# Mutating a nanobody against muconolactone delta-isomerase

Target, muconolactone delta-isomerase from Sphingomonadaceae: MDFMVEMEIGVPPDLDAETLADLTRRERERAVEIFEAGDFFQQVWVVPGQRSRIMICSAADAKELHETFQSLPAFPWCRFKVSPLIGQAPGAPICPVD

Starting nanobody: QVQLVEYGGGSVQAGGYLRLSCVASGSDVTIIFAGWYRQAPGKERELVASITDDDSTKYADSVKGRFTISRDNAKNTVYLQMNSLKPEDTAVYYCAAFINLEGAKKYWGQGTQVTVSS

Backbone model:
Amino acid sequence: MDFMVEMEIGVPPDLDAETLADLTRRERERAVEIFEAGDFFQQVWVVPGQRSRIMICSAADAKELHETFQSLPAFPWCRFKVSPLIGQAPGAPICPVD
Amino acid sequence: QVQLVEYGGGSVQAGGYLRLSCVASGSDVTIIFAGWYRQAPGKERELVASITDDDSTKYADSVKGRFTISRDNAKNTVYLQMNSLKPEDTAVYYCAAFINLEGAKKYWGQGTQVTVSS
Repeated sequence: MDFMVEMEIGVPPDLDAETLADLTRRERERAVEIFEAGDFFQQVWVVPGQRSRIMICSAADAKELHETFQSLPAFPWCRFKVSPLIGQAPGAPICPVD
Repeated sequence: QVQLVEYGGGSVQAGGYLRLSCVASGSDVTIIFAGWYRQAPGKERELVASITDDDSTKYADSVKGRFTISRDNAKNTVYLQMNSLKPEDTAVYYCAAFINLEGAKKYWGQGTQVTVSS
């Protein structure tokens, strides 16, 4: 299944620089592991002016999607909005009138 | 449009070597992560080696010390140097890369056959 995911991160403003650097490093390492293991991250955009990402993710179901996000070190400081997606054939109407 | 094309596959005797290349076509591409994978008949695809944009590398235990992944950003190319090849290394080798072009996206090559005979 494909999901559109809007992710926003808000780490505590009082995190010291060493803790933040360690979190950032662990987050990158886990993201690389997810990339290496399969095709979970289909496409990722930076949203200008925000600490956020828009992503297309692929997972077997919503449980796998959730568990994958839960495995990120930064998960406690992330908010996710998840929209399940259904494929549409090229040339189909954008707004179906039927 | 981005395409990944693998080069350098072929047949070699055990103990030999091959160098695979994975070339990303397209203007203004940036490779963020790249990996070489392999799939033998009847087996699942497995990661062989990976490299990040800061040149950190990983290797499967079965190839450590024998294979080396590297990249050349000027040529948008990722290499796999395969030394001390064994019959067990026989597989189709695939390149995959996470490329930043209008959002970061994962691409796969079509694969190149490597055959190692006794």

The site on the target comprises helical residues R28, V32, E33, F35 and E36, loop residues G38, D39 and F41, and a strand from Q42 to W45. Numbering is sequential along each chain and follows no antibody scheme. Every mutation is in the binder, and each variant is made from the running best and compared with it. All structures and binding changes here are computed, and none is confirmed by measurement.

## K58R and G103S

Is weaker binding predicted with K58R and G103S?

Result: No, better binding is predicted, and this variant becomes the running best. In CDR2, K58 forms a salt bridge with target E36, while the broader guanidinium of R58 also reaches target E33. In CDR3, G103 only grazes the target strand, whereas S103 hydrogen-bonds to target Q43 and rests against Q43 and W45. Nearby, binder K106 gains a backbone hydrogen bond with target Q42, and binder E102 loses one to target Q43. Either mutation could supply the gain.

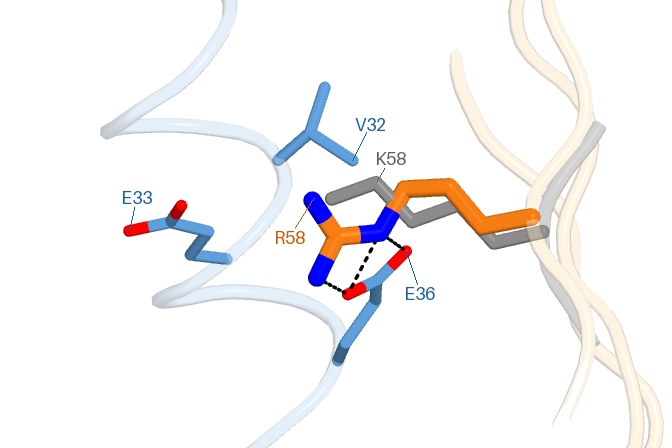
K58R beside target V32, E33 and E36, with the old side chain gray, the new one orange and target residues blue. Throughout, dashed lines are the polar contacts of just the one model drawn; the discussion ignores those that don't recur across predictions.

## A34N and F98Y

How do A34N and F98Y affect the binder?

Result: It probably underperforms the running best by far. In CDR3, F98 lies against target F35, F41 and V44, but Y98 keeps only F35. In CDR1, N34 loses alanine's faint contact with target F35, and binder F33 and K106 no longer rest against that residue either. Both mutations add polar groups near a hydrophobic patch, which may explain the loss.

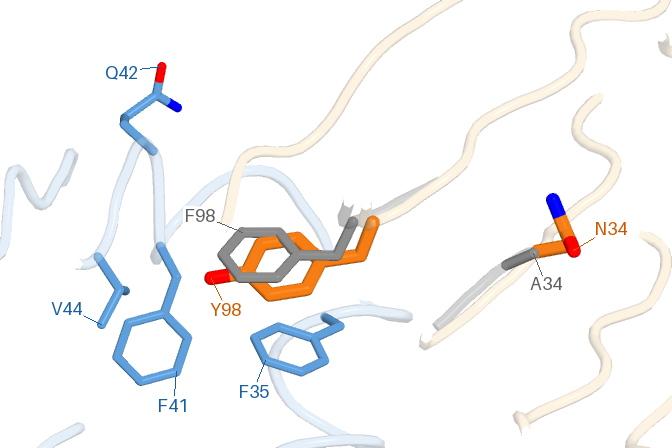
F98Y and A34N with target F35, F41, Q42 and V44.

## R58H and K105Q

Do R58H and K105Q make the binder stickier?

Result: No, it is predicted to be about equally sticky. H58 trades arginine's salt bridges for a hydrogen bond to target E36, and Q105 in CDR3 leans on target Q43 as lysine does. A full positive charge seems dispensable at both positions. The running best stays.

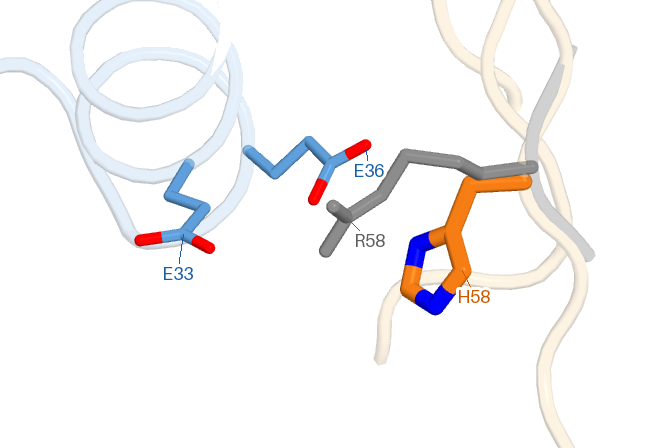
R58H with target E33 and E36.

## D53N and F98D

Statement: D53N and F98D would impair recognition of the target. True?

Result: True, severe impairment is predicted, and the binder cannot be placed reliably. D53N removes a CDR2 charge that pairs with target R28. F98D puts a carboxylate where a ring meets target F35, F41 and V44, and burying charge is usually costly.

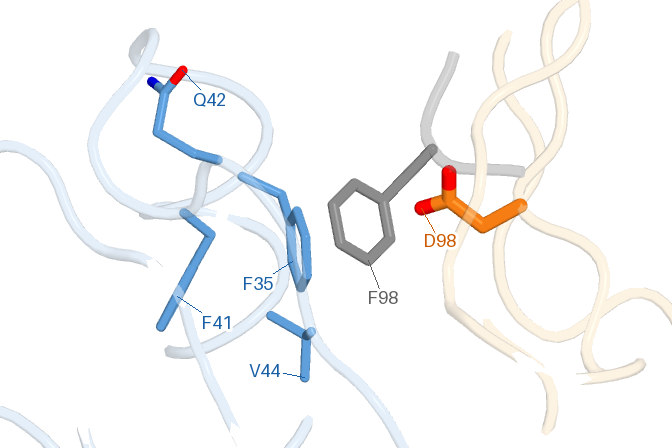
F98D with target F35, F41, Q42 and V44.

## R58T and F98D

Is R58T with F98D an upgrade?

Result: No, it is a large predicted downgrade, again with no dependable binding geometry. Threonine cannot reproduce arginine's salt bridges to target E33 and E36. Aspartate at 98 is common to this variant and the previous one, making it the likelier culprit, though it is never tested alone.

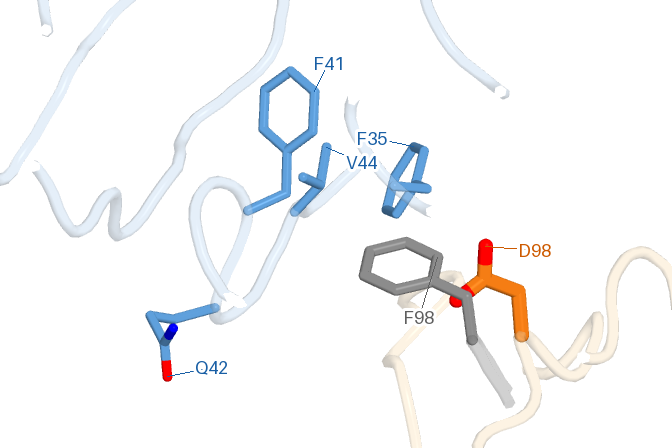
F98D beside target F35, F41, Q42 and V44.

## F33V

Is F33V expected to weaken binding?

Result: No, better binding is expected, and F33V joins the running best. In CDR1, F33 touches target V32 and F35, while V33 touches only F35. The contacts do not explain the gain, though a smaller hydrophobic side chain may fit more easily against the helix.

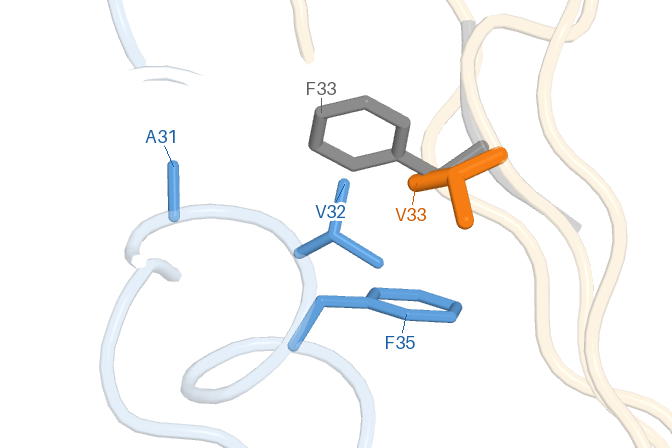
F33V with target A31, V32 and F35.

## T30I, R58K and F98M

How does the binder fare with T30I, R58K and F98M?

Result: It probably falls far below the running best. Neither residue at CDR1 position 30 holds a target contact. K58 keeps the salt bridge to target E36, by now arginine's only one. M98 meets target A31 and F35 but gives up F41 and V44, and binder D54 loses its salt bridge to target R28. The interface appears to shift, with no single mutation clearly responsible.

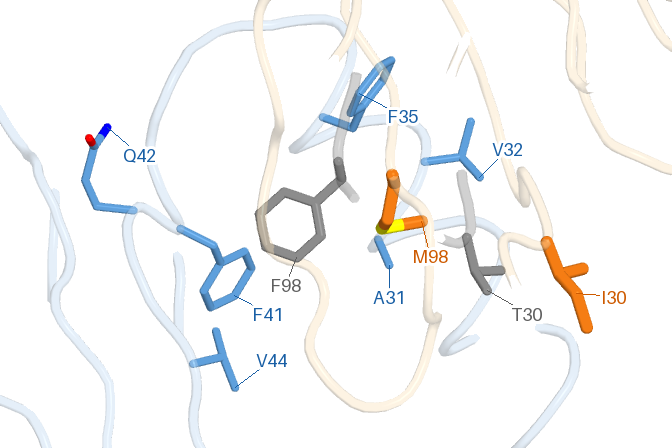
F98M and T30I with target A31, V32, F35, F41, Q42 and V44.

## F98M, L101D and K106R

Do F98M, L101D and K106R make the binder stickier?

Result: Yes, it is predicted to be stickier, and all three CDR3 mutations carry forward. R106 preserves lysine's salt bridge to target D39 and its hydrogen bonds to the backbone of target F35, G38 and Q42, and adds packing against Q42. M98 touches only target F35, and position 101 has no lasting contact before or after. Arginine may be responsible, but it is not isolated. Methionine at 98 is evidently acceptable in this company.

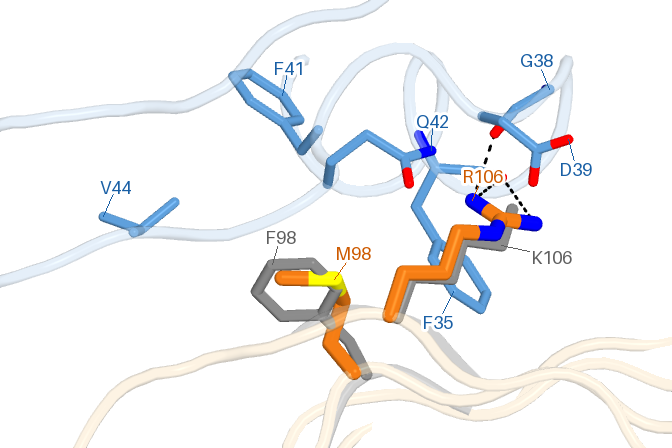
K106R and F98M with target F35, G38, D39, F41, Q42 and V44.

## A97S, S103E and A104V

Statement: A97S, S103E and A104V would impair recognition. True?

Result: True, recognition is predicted to suffer. Within CDR3, position 97 still just brushes target F35, and V104 keeps alanine's backbone hydrogen bond with target V44. The clearest change is at 103, where glutamate retains target W45 but loses serine's hydrogen bond and packing with target Q43. That loss plausibly contributes.

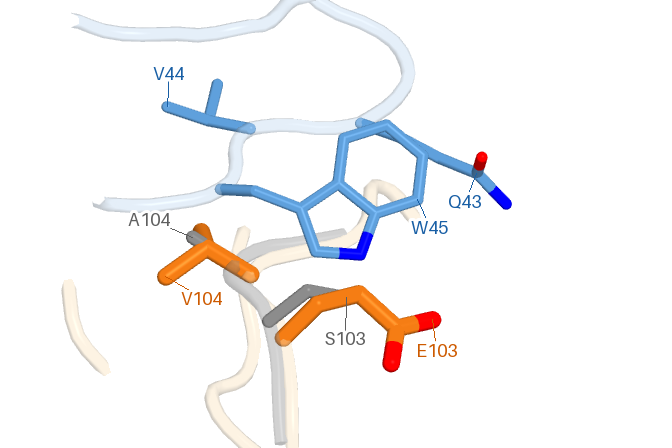
S103E and A104V with target Q43, V44 and W45.

## D54E

Is D54E an upgrade?

Result: No, it is more of a predicted sidegrade, and is not kept. Either acid in this CDR2 position forms a salt bridge with target R28, whose flexible side chain presumably accommodates the extra length.

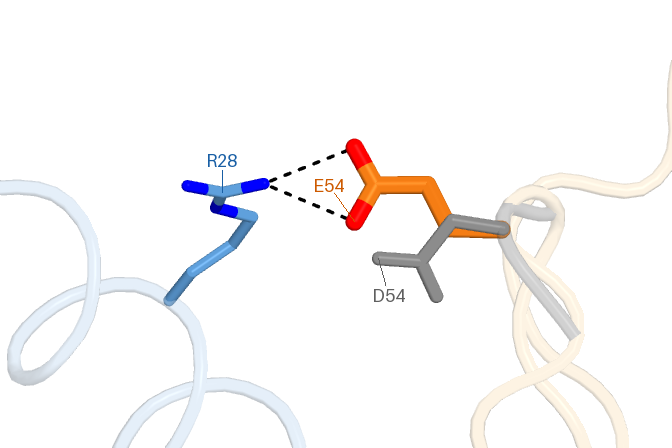
D54E with target R28.

## V29L, D54E and K105R

Is weaker binding expected with V29L, D54E and K105R?

Result: No, comparable binding is expected. CDR1 position 29 makes no persistent target contact as valine or leucine, and E54 maintains the salt bridge to target R28. R105 adds a hydrogen bond to target Q43, which lysine only leans on, but the running best stands.

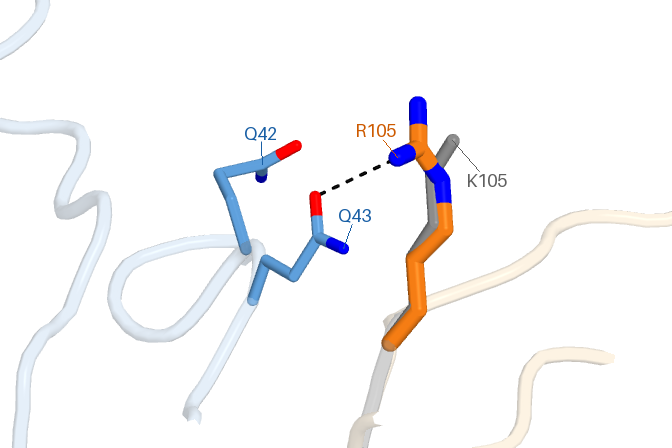
K105R with target Q42 and Q43.

## T30I, D54E and K105R

How do T30I, D54E and K105R compare with the running best?

Result: The variant probably matches it and is not adopted. I30 remains off the interface, E54 both pairs with and lies against target R28, and R105 again hydrogen-bonds to target Q43. T30I is tolerated here, suggesting it is not the main problem in the earlier variant with R58K and F98M.

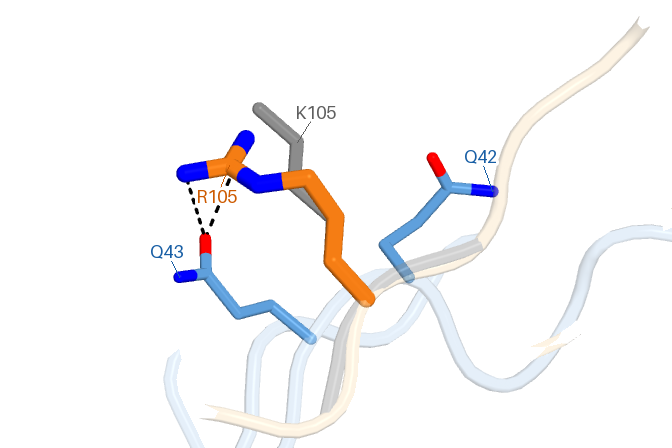
K105R beside target Q42 and Q43.

## S50Y and D54R

Do S50Y and D54R make the binder stickier?

Result: No, it is predicted to be far less sticky, with no trustworthy placement on the target. In CDR2, the small S50 sits against target E36 and hydrogen-bonds to it, so a tyrosine ring may not fit. D54R turns an attraction to target R28 into a likely repulsion. Either could be enough.

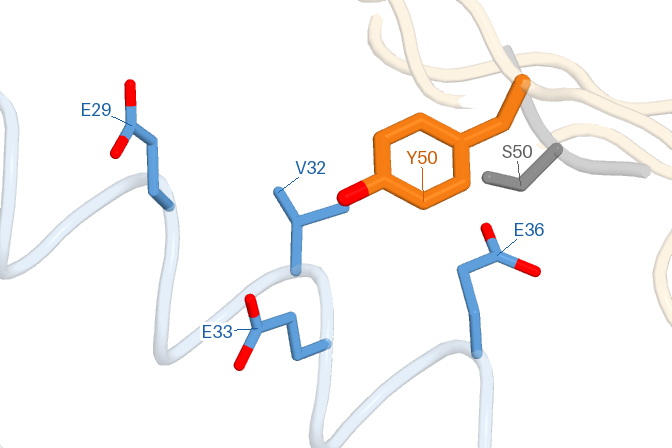
S50Y with target E29, V32, E33 and E36.

## S50P, D53N and D54G

Statement: S50P, D53N and D54G would impair recognition. True?

Result: True, predicted recognition drops sharply and the binding geometry is uncertain. Proline lacks the hydroxyl that serine offers target E36 and may distort the binder's backbone. N53 and G54 remove both charges that pair with target R28. The separate costs are unknown.

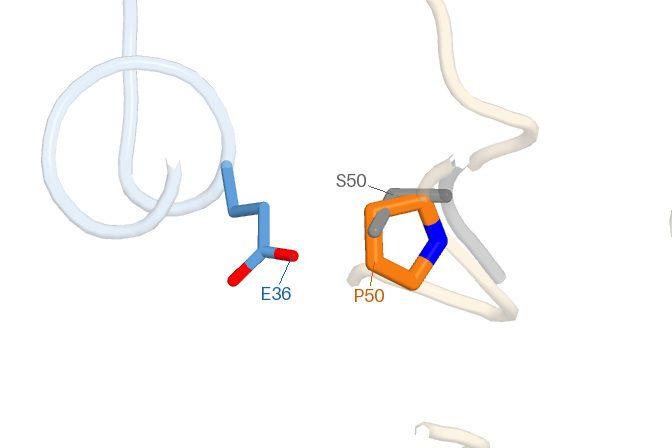
S50P with target E36, the variant superimposed on the earlier design's pose.

## K105R

Is K105R alone an upgrade?

Result: No, the prediction is a sidegrade, so lysine stays. Arginine keeps the packing against target Q43 and adds a hydrogen bond. That bond may simply replace one to water, bringing little net benefit.

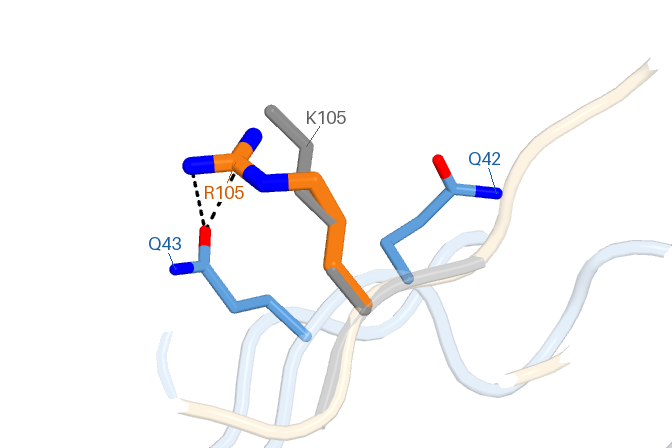
K105R near target Q42 and Q43.

## D54R, M98N and S103T

Are D54R, M98N and S103T expected to weaken binding?

Result: Yes, much weaker binding is predicted, and no reliable complex emerges. R54 puts a positive charge where aspartate pairs with target R28, and N98 replaces a hydrophobic partner of target F35 with a polar amide. T103 keeps a hydroxyl but adds a methyl near target Q43 and W45. The first two look more disruptive, although that is an inference.

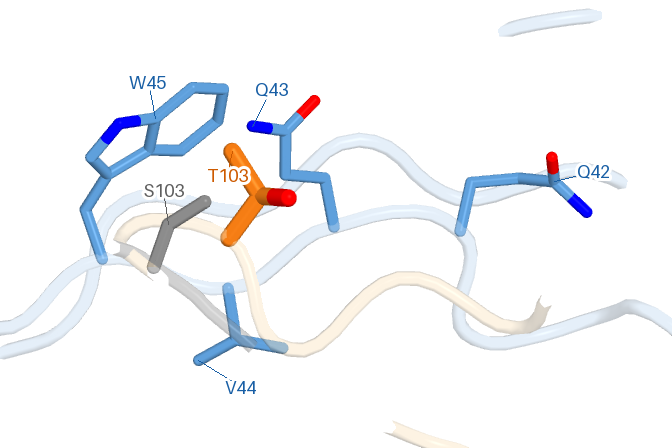
S103T with target Q42, Q43, V44 and W45, the variant superimposed on the earlier design's pose.

## S56I

How does S56I affect the binder?

Result: It probably matches the running best, which remains in place. Neither serine nor isoleucine at this CDR2 position stays in contact with the target, so the added hydrophobic surface seems to have nothing to cover.

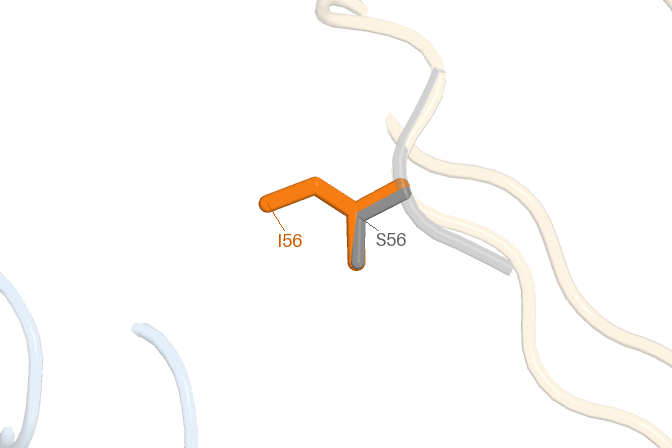
S56I, with no target residue near enough to be drawn.

## A34M

Does A34M make the binder stickier?

Result: No, it is predicted to be far less sticky. A34 skims target F35, yet the longer methionine makes no stable target contact. Binder T52 loses target V32, and binder S103 loses target W45 and its hydrogen bond to Q43. Together with the A34N variant, this suggests that added bulk here disturbs how the binding loops sit.

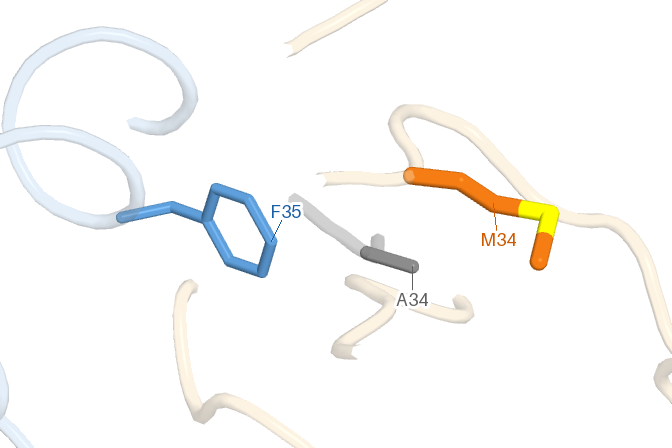
A34M with target F35.

## R106A

Statement: R106A would impair recognition. True?

Result: True, a large impairment is predicted. A106 still touches target F35 but loses the salt bridge to target D39, the hydrogen bonds to the backbone of target F35 and G38, and the contacts with target Q42. This single mutation suggests that a long, basic side chain here anchors CDR3 at the end of the target helix.

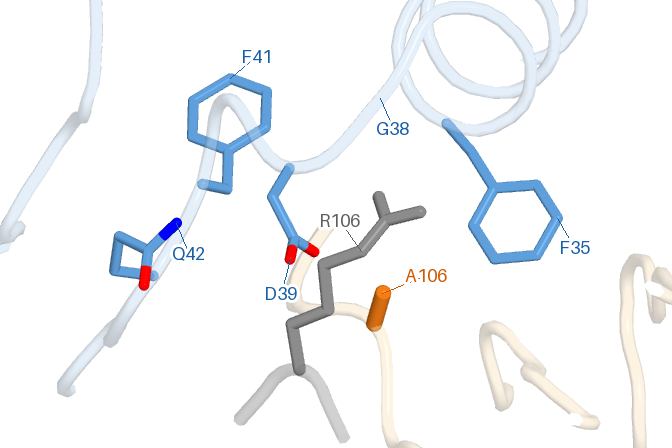
R106A with target F35, G38, D39, F41 and Q42.

## The overall best and what the target favors

The overall best carries F33V, K58R, F98M, L101D, G103S and K106R. It is predicted to bind far better than the starting nanobody, with a confidently modelled interface.

Final sequence: QVQLVEYGGGSVQAGGYLRLSCVASGSDVTIIVAGWYRQAPGKERELVASITDDDSTRYADSVKGRFTISRDNAKNTVYLQMNSLKPEDTAVYYCAAMINDESAKRYWGQGTQVTVSS

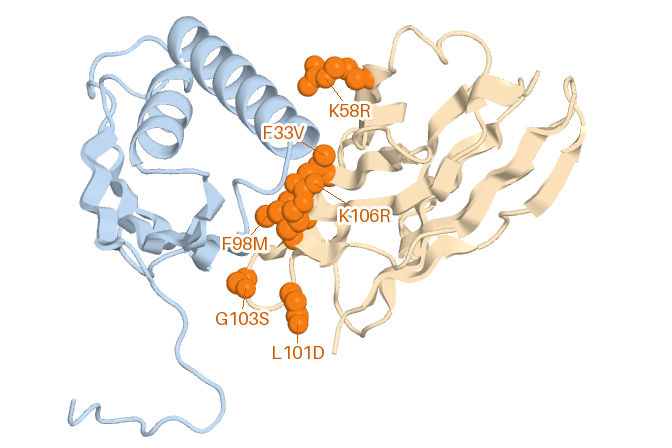
The whole final complex, with the target pale blue, the binder pale orange and side chains that differ from the start as orange spheres.

The predictions favor a long, basic residue at binder 106, pairing with target D39 and donating hydrogen bonds to the backbone of target F35 and G38. Around target F35, they favor valine over phenylalanine at binder 33, alanine at 34, and a nonpolar residue at 98, either phenylalanine or, in the right company, methionine.

In the predictions, the target's charged helix is best met by acids at binder 53 and 54 for target R28, and by serine at 50 and arginine at 58 for target E36, though histidine appears tolerated at 58. Binder framework residues Y37 and L47 also meet target E36, and W108 meets target D39, but none is varied. Along the target strand, the favored arrangement is serine at binder 103 against target Q43 and W45, with the backbone of binder 104 bonded to target V44.

Binder positions 29, 30, 56 and 105 show little predicted gain from the substitutions tried. The predictions argue most directly against enlarging 34 or cutting 106 back to alanine. From combined mutations, they also argue against polar or charged groups at 98, tyrosine or proline at 50, glutamate at 103, and neutralizing or reversing the charges that face target R28.